# Substitutions in a minibinder against an Actinomycetes transcriptional regulatory protein

Our target was a transcriptional regulatory protein from Actinomycetes.

Target sequence: MKLLRTVIIDDDRHIAGIHTGFLLAHGGFDVVGVATTGTEGLELISTKRPDLVLLDIHLPDISGIDVLRAARLLPGDPVDIIAITAARELETVRAAMAGGVMHYLVKPFASAVLLDRLDQYVQHRLTLRERHNGHARPLDQAGIDEMLRPRPKPDVPRGSAELSKGLSPTTLDAVTAALRAATSGSSAAAVAGELGLARVSARRYLEFLVTQDQATITQKYGQAGRPEKLYEWSCP

Starting minibinder: SPNFNEKQKEIVDDILEWLEEAIERYKGTGKIEEYSDNYVYAFLEQRKLAGDIDSPEEFQKLYDYLVEEFKRFIREAQ

Structure prediction before any mutation:
Amino acid sequence: MKLLRTVIIDDDRHIAGIHTGFLLAHGGFDVVGVATTGTEGLELISTKRPDLVLLDIHLPDISGIDVLRAARLLPGDPVDIIAITAARELETVRAAMAGGVMHYLVKPFASAVLLDRLDQYVQHRLTLRERHNGHARPLDQAGIDEMLRPRPKPDVPRGSAELSKGLSPTTLDAVTAALRAATSGSSAAAVAGELGLARVSARRYLEFLVTQDQATITQKYGQAGRPEKLYEWSCP
Amino acid sequence: SPNFNEKQKEIVDDILEWLEEAIERYKGTGKIEEYSDNYVYAFLEQRKLAGDIDSPEEFQKLYDYLVEEFKRFIREAQ
């Protein structure tokens, strides 16, 4: 699974660091740049060609709305943008909506809200890849309507039991599917490699499946003789 | 080495493995050292949300240890 390449644009280095940490902890993302100005951010978007930008509206040189508009003029596939900002003015929110942001998150917010929005984004990208991969067909009316439908704004994260444990439901489903498809036990490293997750993130999902009696563990020695857990799907 | 129980040792081992992977992935970018505290914080926060960390005191103890270990890894990787 290819990691979603992400740029963060936020002039507060502490906030940028927190968001970087949560993107890495989620496991579906690779942070390819961090900018503290709008001009630097546009340069990173142009040179790194990220899949996703986390964009603050209040920046020291130009407005994040100006960054958003300029990014929409770049050639190639459109970059996806999530606005994460303290800005709450009606005109600003309307401008961001007109620029086609995927989400608009108002700081401060709980970490579970960010994780839920990132999980929704990953699921969206996986759905688009499934529809496009190997068929190259035009969308039908239902597919077009789905893409144009306003997204629900969940104040309560989907899959609350998993999110209250800090686990993404979409990632859990992917780990489950990978384990069910395996013909023999899988290591956390193998699952991580297959799904494009950090190894420790993959292990957390696999350990959760064990606590739910949906997987079992055996141990074997891996490279250099270090013990390695193998996880096997065990639900009938 | 601090006095950690079995669950805390598991948390430490998981996060240290991730930190080693992060060093390899991001070496040469300058971002590893700058955001090292935030990486530790984000992983511990995710464990807290999962119910693996029971108190602010436990969180702080794990955090302080892991930040120092991560800084040591960064220095030794240079």
């Amino acid at each position: 699974m290819k990691l979603l390449r992400t740029v963060i644009i936020d002039d507060d280095r502490h906030i940028a660091g927190i968001h970087t940490g949560f993107l890495l902890a989620h496991g579906g993302f690779d942070v390819v740049g961090v900018a503290t100005t709008g001009t630097e951010g546009l340069e990173l978007i142009s040179t790194k060609r990220p899949d996703l930008v986390l964009l603050d509206i209040h920046l020291p040189d130009i407005s994040g709305i100006d960054v958003l508009r300029a990014a929409r003029l770049l050639p190639g596939d459109p970059v996806d943008i999530i606005a994460i900002t303290a800005a709450r003015e009606l005109e600003t929110v309307r401008a961001a909506m007109a620029g086609g942001v995927m989400h608009y998150l108002v700081k401060p917010f709980a970490s579970a809200v960010l994780l839920d929005r990132l999980d929704q984004y990953v699921q969206h990208r996986l759905t688009l890849r499934e529809r496009h991969n190997g068929h190259a067909r035009p969308l039908d009316q239902a597919g077009i309507d789905e893409m144009l439908r306003p997204r629900p704004k969940p104040d309560v994260p989907r899959g609350s039991a998993e999110l209250s444990k800090g686990l993404s439901p979409t990632t859990l489903d992917a780990v489950t599917a990978a384990l069910r498809a395996a013909t023999s036990g899988s290591s956390a490293a193998a699952v991580a490699g297959e799904l494009g997750l950090a190894r420790v993130s993959a292990r957390r999902y696999l350990e959760f499946l064990v606590t739910q009696d949906q997987a079992t563990i055996t141990q074997k020695y891996g490279q250099a003789g270090r013990p390695e857990k193998l996880y096997e799907w065990s639900c009938p | 080495s601090p006095n950690f129980n079995e669950k805390q040792k598991e948390i430490v081992d998981d996060i240290l493995e991730w930190l080693e992977e992060a060093i390899e992935r991001y070496k040469g970018t300058g971002k590893i050292e700058e955001y090292s505290d935030n990486y530790v914080y984000a992983f511990l926060e995710q464990r807290k949300l999962a119910g693996d960390i029971d108190s602010p005191e436990e969180f702080q103890k794990l955090y302080d240890y892991l930040v120092e270990e991560f800084k040591r890894f960064i220095r030794e990787a240079q």

Every structure and every effect on binding described here came from computation, and none was measured in an experiment.

## R25M and L49T

The first variant combined R25M and L49T, and it ranked far lower than the start. Binder Arg25, in helix 1, had grazed target Leu3, while Leu49, in helix 2, had brushed target residues including Ser111, Leu115 and Lys165. Afterward the binder could not be placed reliably. Such light contacts hardly explained so large a loss, and the start remained our working design.

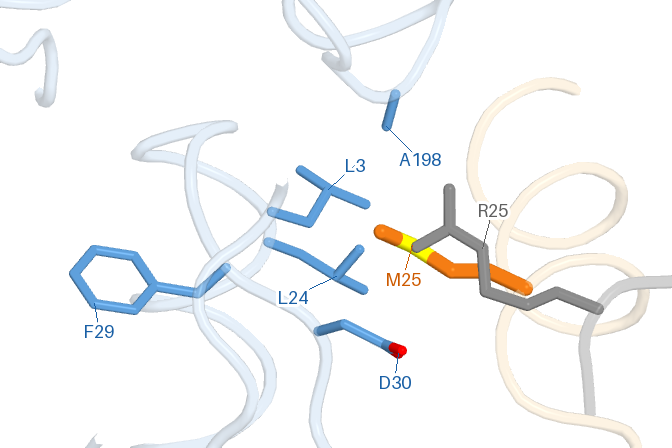
R25M beside target Leu3, Leu24 and Asp30, with the old side chain in gray, the new one in orange and target residues in blue. Each close-up shows one of several predicted models, with close polar atoms joined by dashes; the description keeps to bonds found in a majority of the models.

## E10D

Next came E10D, in helix 1, and its predicted effect was positive. The side chain kept its negative charge and lost one carbon, but neither version held a steady target contact, so there was no direct explanation. Elsewhere, binder Lys31 gained a salt bridge to target Asp30 and binder Tyr26 a hydrogen bond to the backbone of target Phe29, while binder Glu34 lost its bridge to target Arg13. E10D entered the working design.

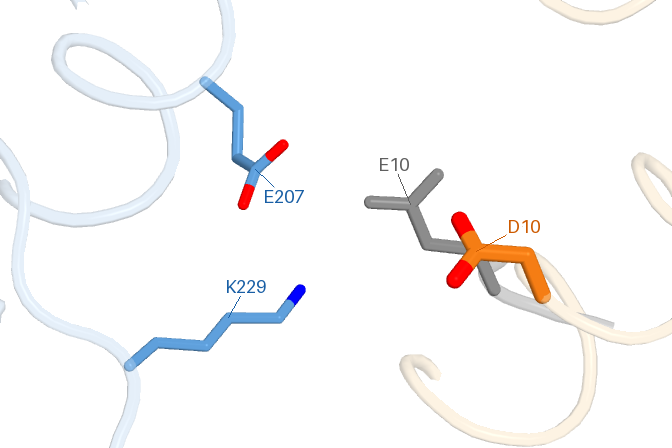
E10D, shown with target Glu207 and Lys229.

## Y39N

With Y39N, predicted binding was much weaker. In binder helix 2, Tyr39 had rested against target Leu24 and Ala25; with asparagine there, no dependable complex emerged. A short, polar amide was probably a poor cover for that nonpolar patch.

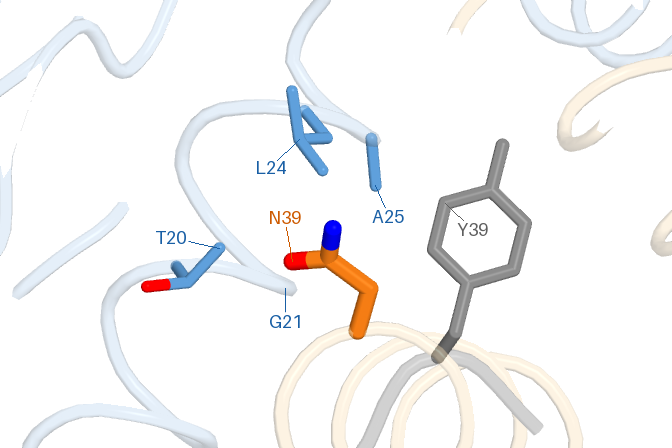
Y39N and target Thr20, Gly21, Leu24 and Ala25.

## A42Q and L49Q

Two helix 2 substitutions, A42Q and L49Q, brought a large predicted loss. Binder Ala42 had nestled against target Gly21 and Phe22, and binder Leu49 had by now settled against target Ala112 and Lys165. The variant's position on the target was uncertain. Glutamine may have been too long for the first site or too polar for the second, but we could not separate the two.

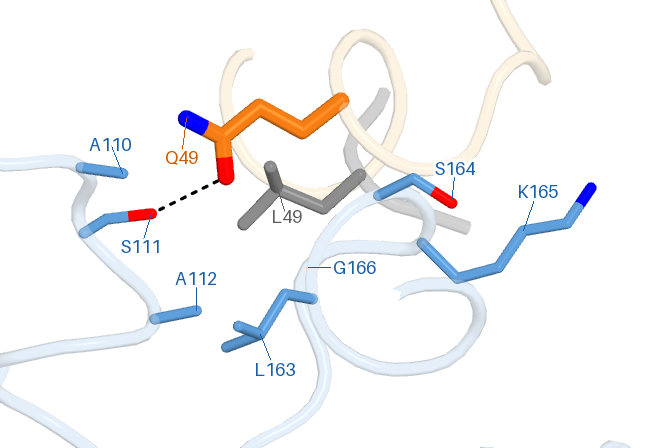
L49Q among target Ser111, Ala112 and Lys165.

## Y39S and A42L

Y39S together with A42L was far inferior by the score. Between them, binder Tyr39 and Ala42 had covered target Gly21, Phe22, Leu24 and Ala25, and their replacements left no trustworthy arrangement. Serine plausibly removed useful nonpolar surface, while leucine may have added bulk where the helices came close.

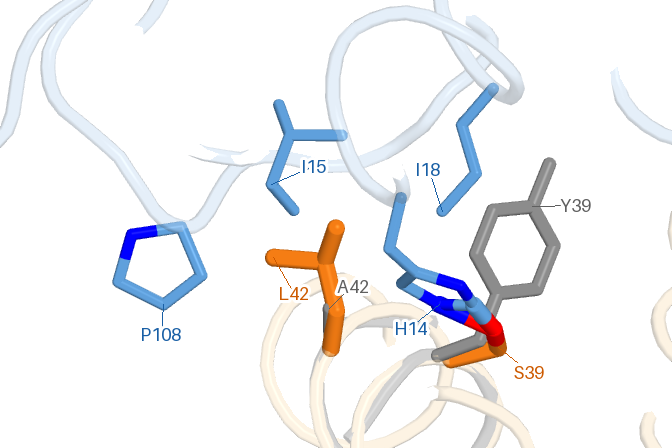
A42L and Y39S, with the old binder laid onto the new pose and target His14, Ile15, Ile18 and Pro108 drawn.

## K31D

The charge reversal K31D, in helix 2, ranked far below the working design. Binder Lys31 had formed a salt bridge with target Asp30 and a hydrogen bond to the backbone of target Val31. An aspartate side chain could supply neither and would be expected to repel Asp30, which may be why the variant found no convincing fit.

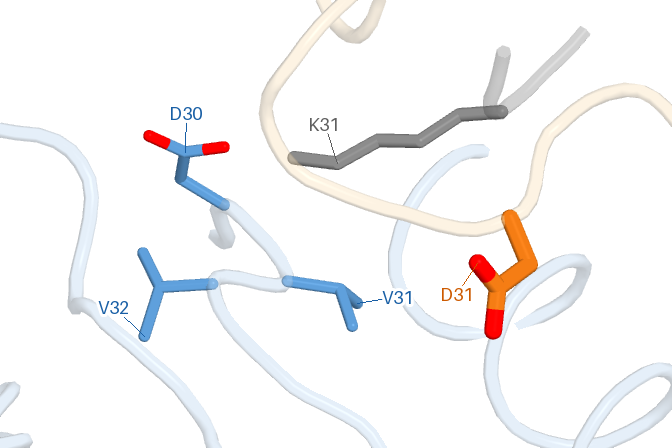
K31D next to target Asp30, Val31 and Val32.

## N38D and A50M

For N38D with A50M, both in helix 2, the predicted effect was strongly negative. Binder Asn38 had hydrogen bonded to the backbone of target Gly17, whereas binder Ala50 had only skimmed target Lys165. The new complex was too uncertain to interpret. Aspartate lacks the hydrogen bond donor of asparagine, making it a reasonable suspect, though the larger methionine could also have contributed.

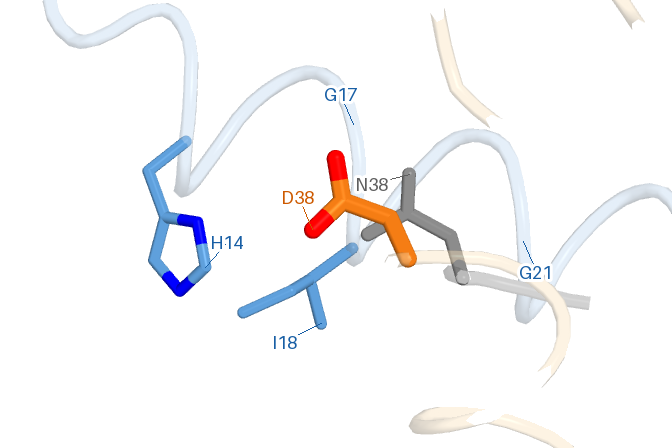
N38D with target Gly17, Ile18 and Gly21.

## Y35L and F43W

Pairing Y35L with F43W made predicted binding far weaker. Along binder helix 2, Tyr35 had lain against target Gly17 and Thr20, and binder Phe43 against target Ala25. No reliable placement survived. Perhaps leucine could not replace a flat ring over the exposed surface at glycine, or perhaps tryptophan was too large.

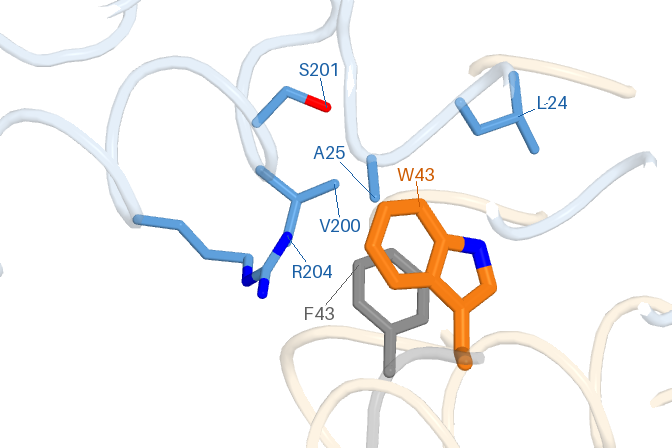
F43W near target Leu24, Ala25, Val200 and Arg204.

## Q46E and A50E

Q46E and A50E added two acids to helix 2, and the variant ranked lower. Binder Gln46 had contacted target Leu115 and hydrogen bonded to target Arg204; Glu46 kept the former, lost the latter and reached target Val200. Binder Glu50 formed salt bridges with target Arg203 and Arg204, which looked attractive. However, binder Tyr35, Tyr41 and Glu45 lost their respective contacts with target Gly17, Phe22 and Ser111. The new bridges may have come at the expense of the helix's overall fit.

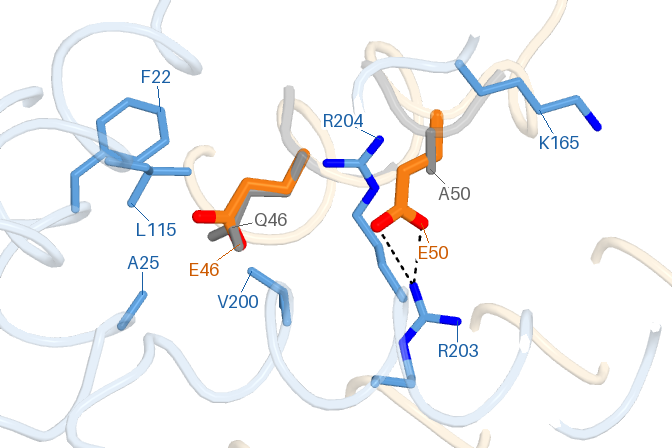
Q46E and A50E with target Leu115, Val200, Arg203 and Arg204.

## E17D and R47F

The combination of E17D and R47F produced a large predicted gain. In helix 1, binder Glu17 had bridged to target Arg199, whereas Asp17 only grazed target Arg226, Pro227 and Glu228. In helix 2, binder Arg47 had lacked a steady partner, but Phe47 lay against target Val200 and Arg203.

Replacing a positive charge with a nonpolar ring plausibly suited this arginine-rich region, although neither substitution was tested alone. Both joined E10D in the working design.

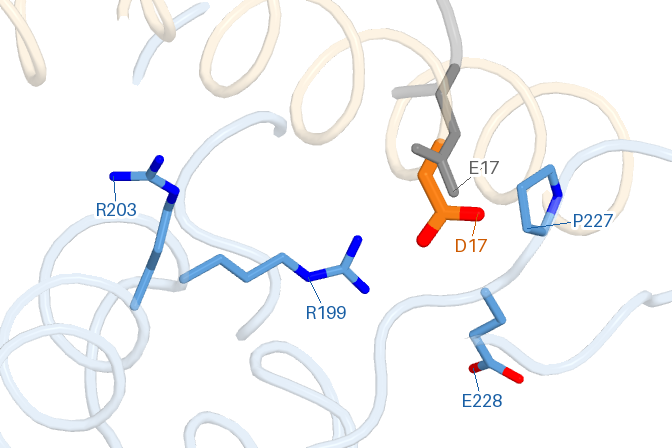
E17D alongside target Arg199, Arg203, Pro227 and Glu228.

## Y35R

On its own, Y35R was far inferior by the score. Binder Arg35 still touched target Gly17, but it lost tyrosine's contact with target Thr20 and put a positive charge near target Arg13. Across in helix 1, binder Asp14 also lost a salt bridge to target Lys229. Repulsion and the missing ring were both plausible causes.

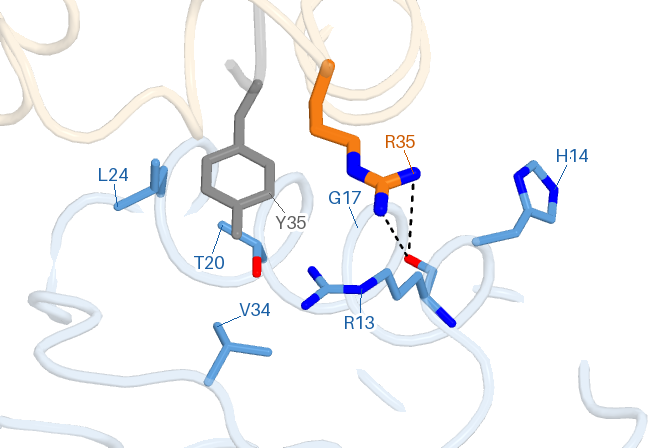
Y35R facing target Arg13, Gly17 and Thr20.

## Y35I and A42Y

Y35I and A42Y together had a strongly negative predicted effect. Binder Tyr35 had covered target Gly17 and Thr20, and binder Ala42 target Gly21 and Phe22; now the binder had no well-defined position. We again saw a ring removed at 35 and bulk added at 42, either of which might have unseated helix 2.

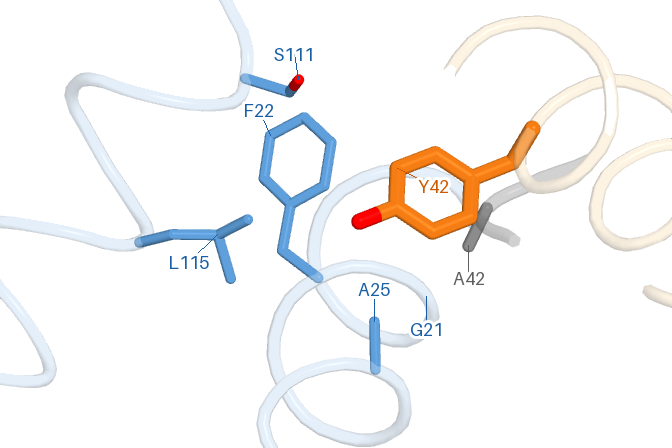
A42Y with target Gly21, Phe22 and Ala25.

## D10W and A42W

Two tryptophans, D10W and A42W, gave much weaker predicted binding. In the working design, binder Asp10 had acquired salt bridges to target Arg203 and Lys229, which tryptophan could not make. At binder position 42, the large ring probably crowded target Gly21 and Phe22, though the resulting structure was too doubtful to confirm this.

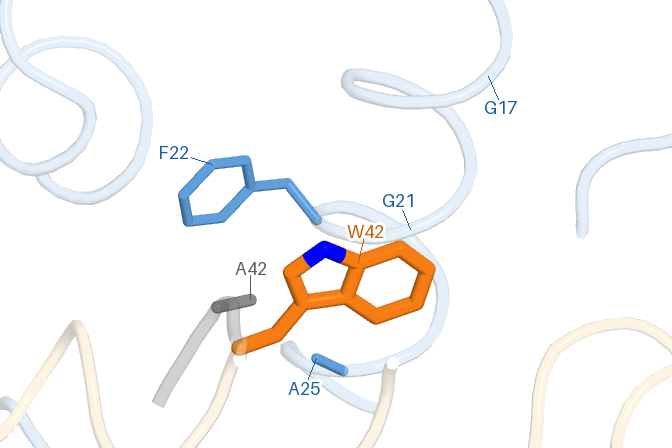
A42W beside target Gly17, Gly21, Phe22 and Ala25.

## A22L and Y39V

The variant carrying A22L and Y39V ranked higher. In helix 1, binder Ala22 had made no lasting contact, while Leu22 lightly touched target Leu24. Binder Val39 kept tyrosine's contact with that same leucine but gave up target Ala25.

Unlike asparagine and serine, valine kept position 39 nonpolar, and Leu22 may have filled some of the vacated space. Their separate contributions remained unknown, and both were carried forward.

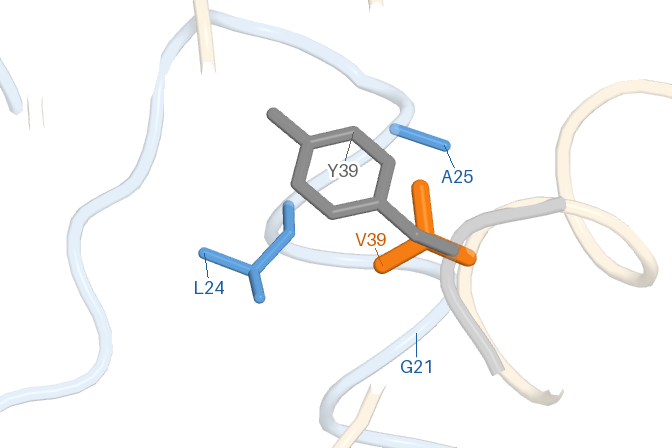
Y39V with target Gly21, Leu24 and Ala25.

## D14Q

D14Q, in helix 1, left predicted binding essentially unchanged. Binder Asp14 had bridged to target Arg203 and Lys229, but had also sat near the like charge of target Glu207. Neutral Gln14 stayed against Arg203 while shedding both the bridges and the repulsion, effects that may have cancelled. The working design kept Asp14.

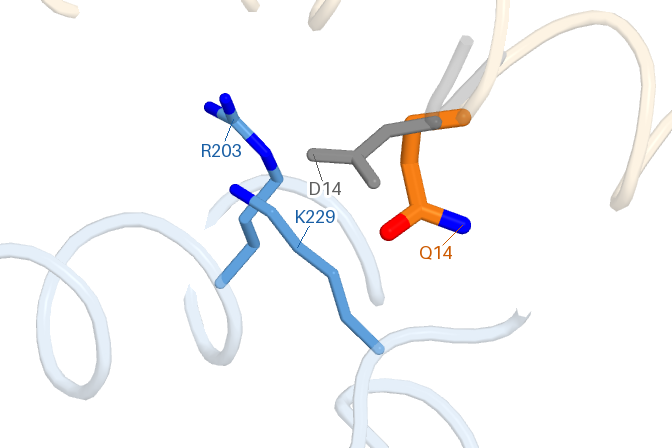
D14Q with target Arg203 and Lys229.

## E10D, E17D, A22L, Y39V and R47F together

The best design overall carried these five substitutions. It ranked far higher than the start, and its interface was predicted with confidence.

Final sequence: SPNFNEKQKDIVDDILDWLEELIERYKGTGKIEEYSDNVVYAFLEQFKLAGDIDSPEEFQKLYDYLVEEFKRFIREAQ

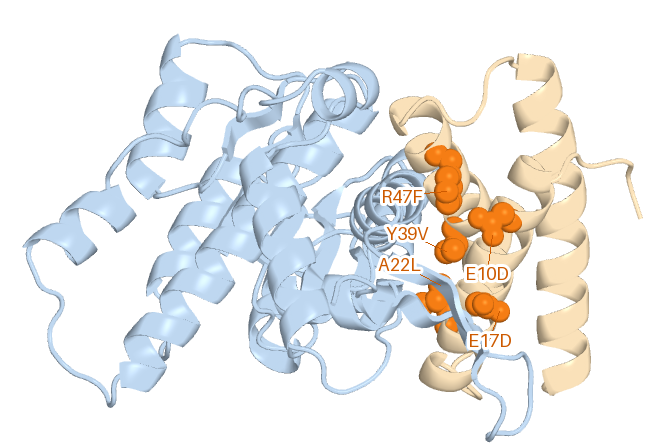
The whole final complex, with the target in pale blue, the binder in pale orange and side chains that differ from the start as orange spheres.

So what did this target want from a binder? Along helix 1, the predictions favored an acidic face: binder Asp10, Asp13, Asp14, Asp17, Glu20 and Glu21 met the basic patch of target Arg199, Arg203, Arg226 and Lys229, although position 14 also accepted glutamine. Nearby, the aromatic rings of binder Trp18 and Phe47 covered target Val200 and Arg203.

Along helix 2, they favored a positive Lys31 opposite target Asp30, Tyr35 and a neutral Asn38 over target Gly17, a nonpolar residue at 39 against target Leu24, and a small Ala42 against target Gly21 and Phe22. Every larger residue at 42 accompanied a large predicted loss, though always alongside another substitution.

The clearest things to avoid in the binder were an acid at 31, arginine at 35 and a small polar side chain at 39. More tentatively, the predictions favored keeping helix 2 closely seated over adding salt bridges at its far end.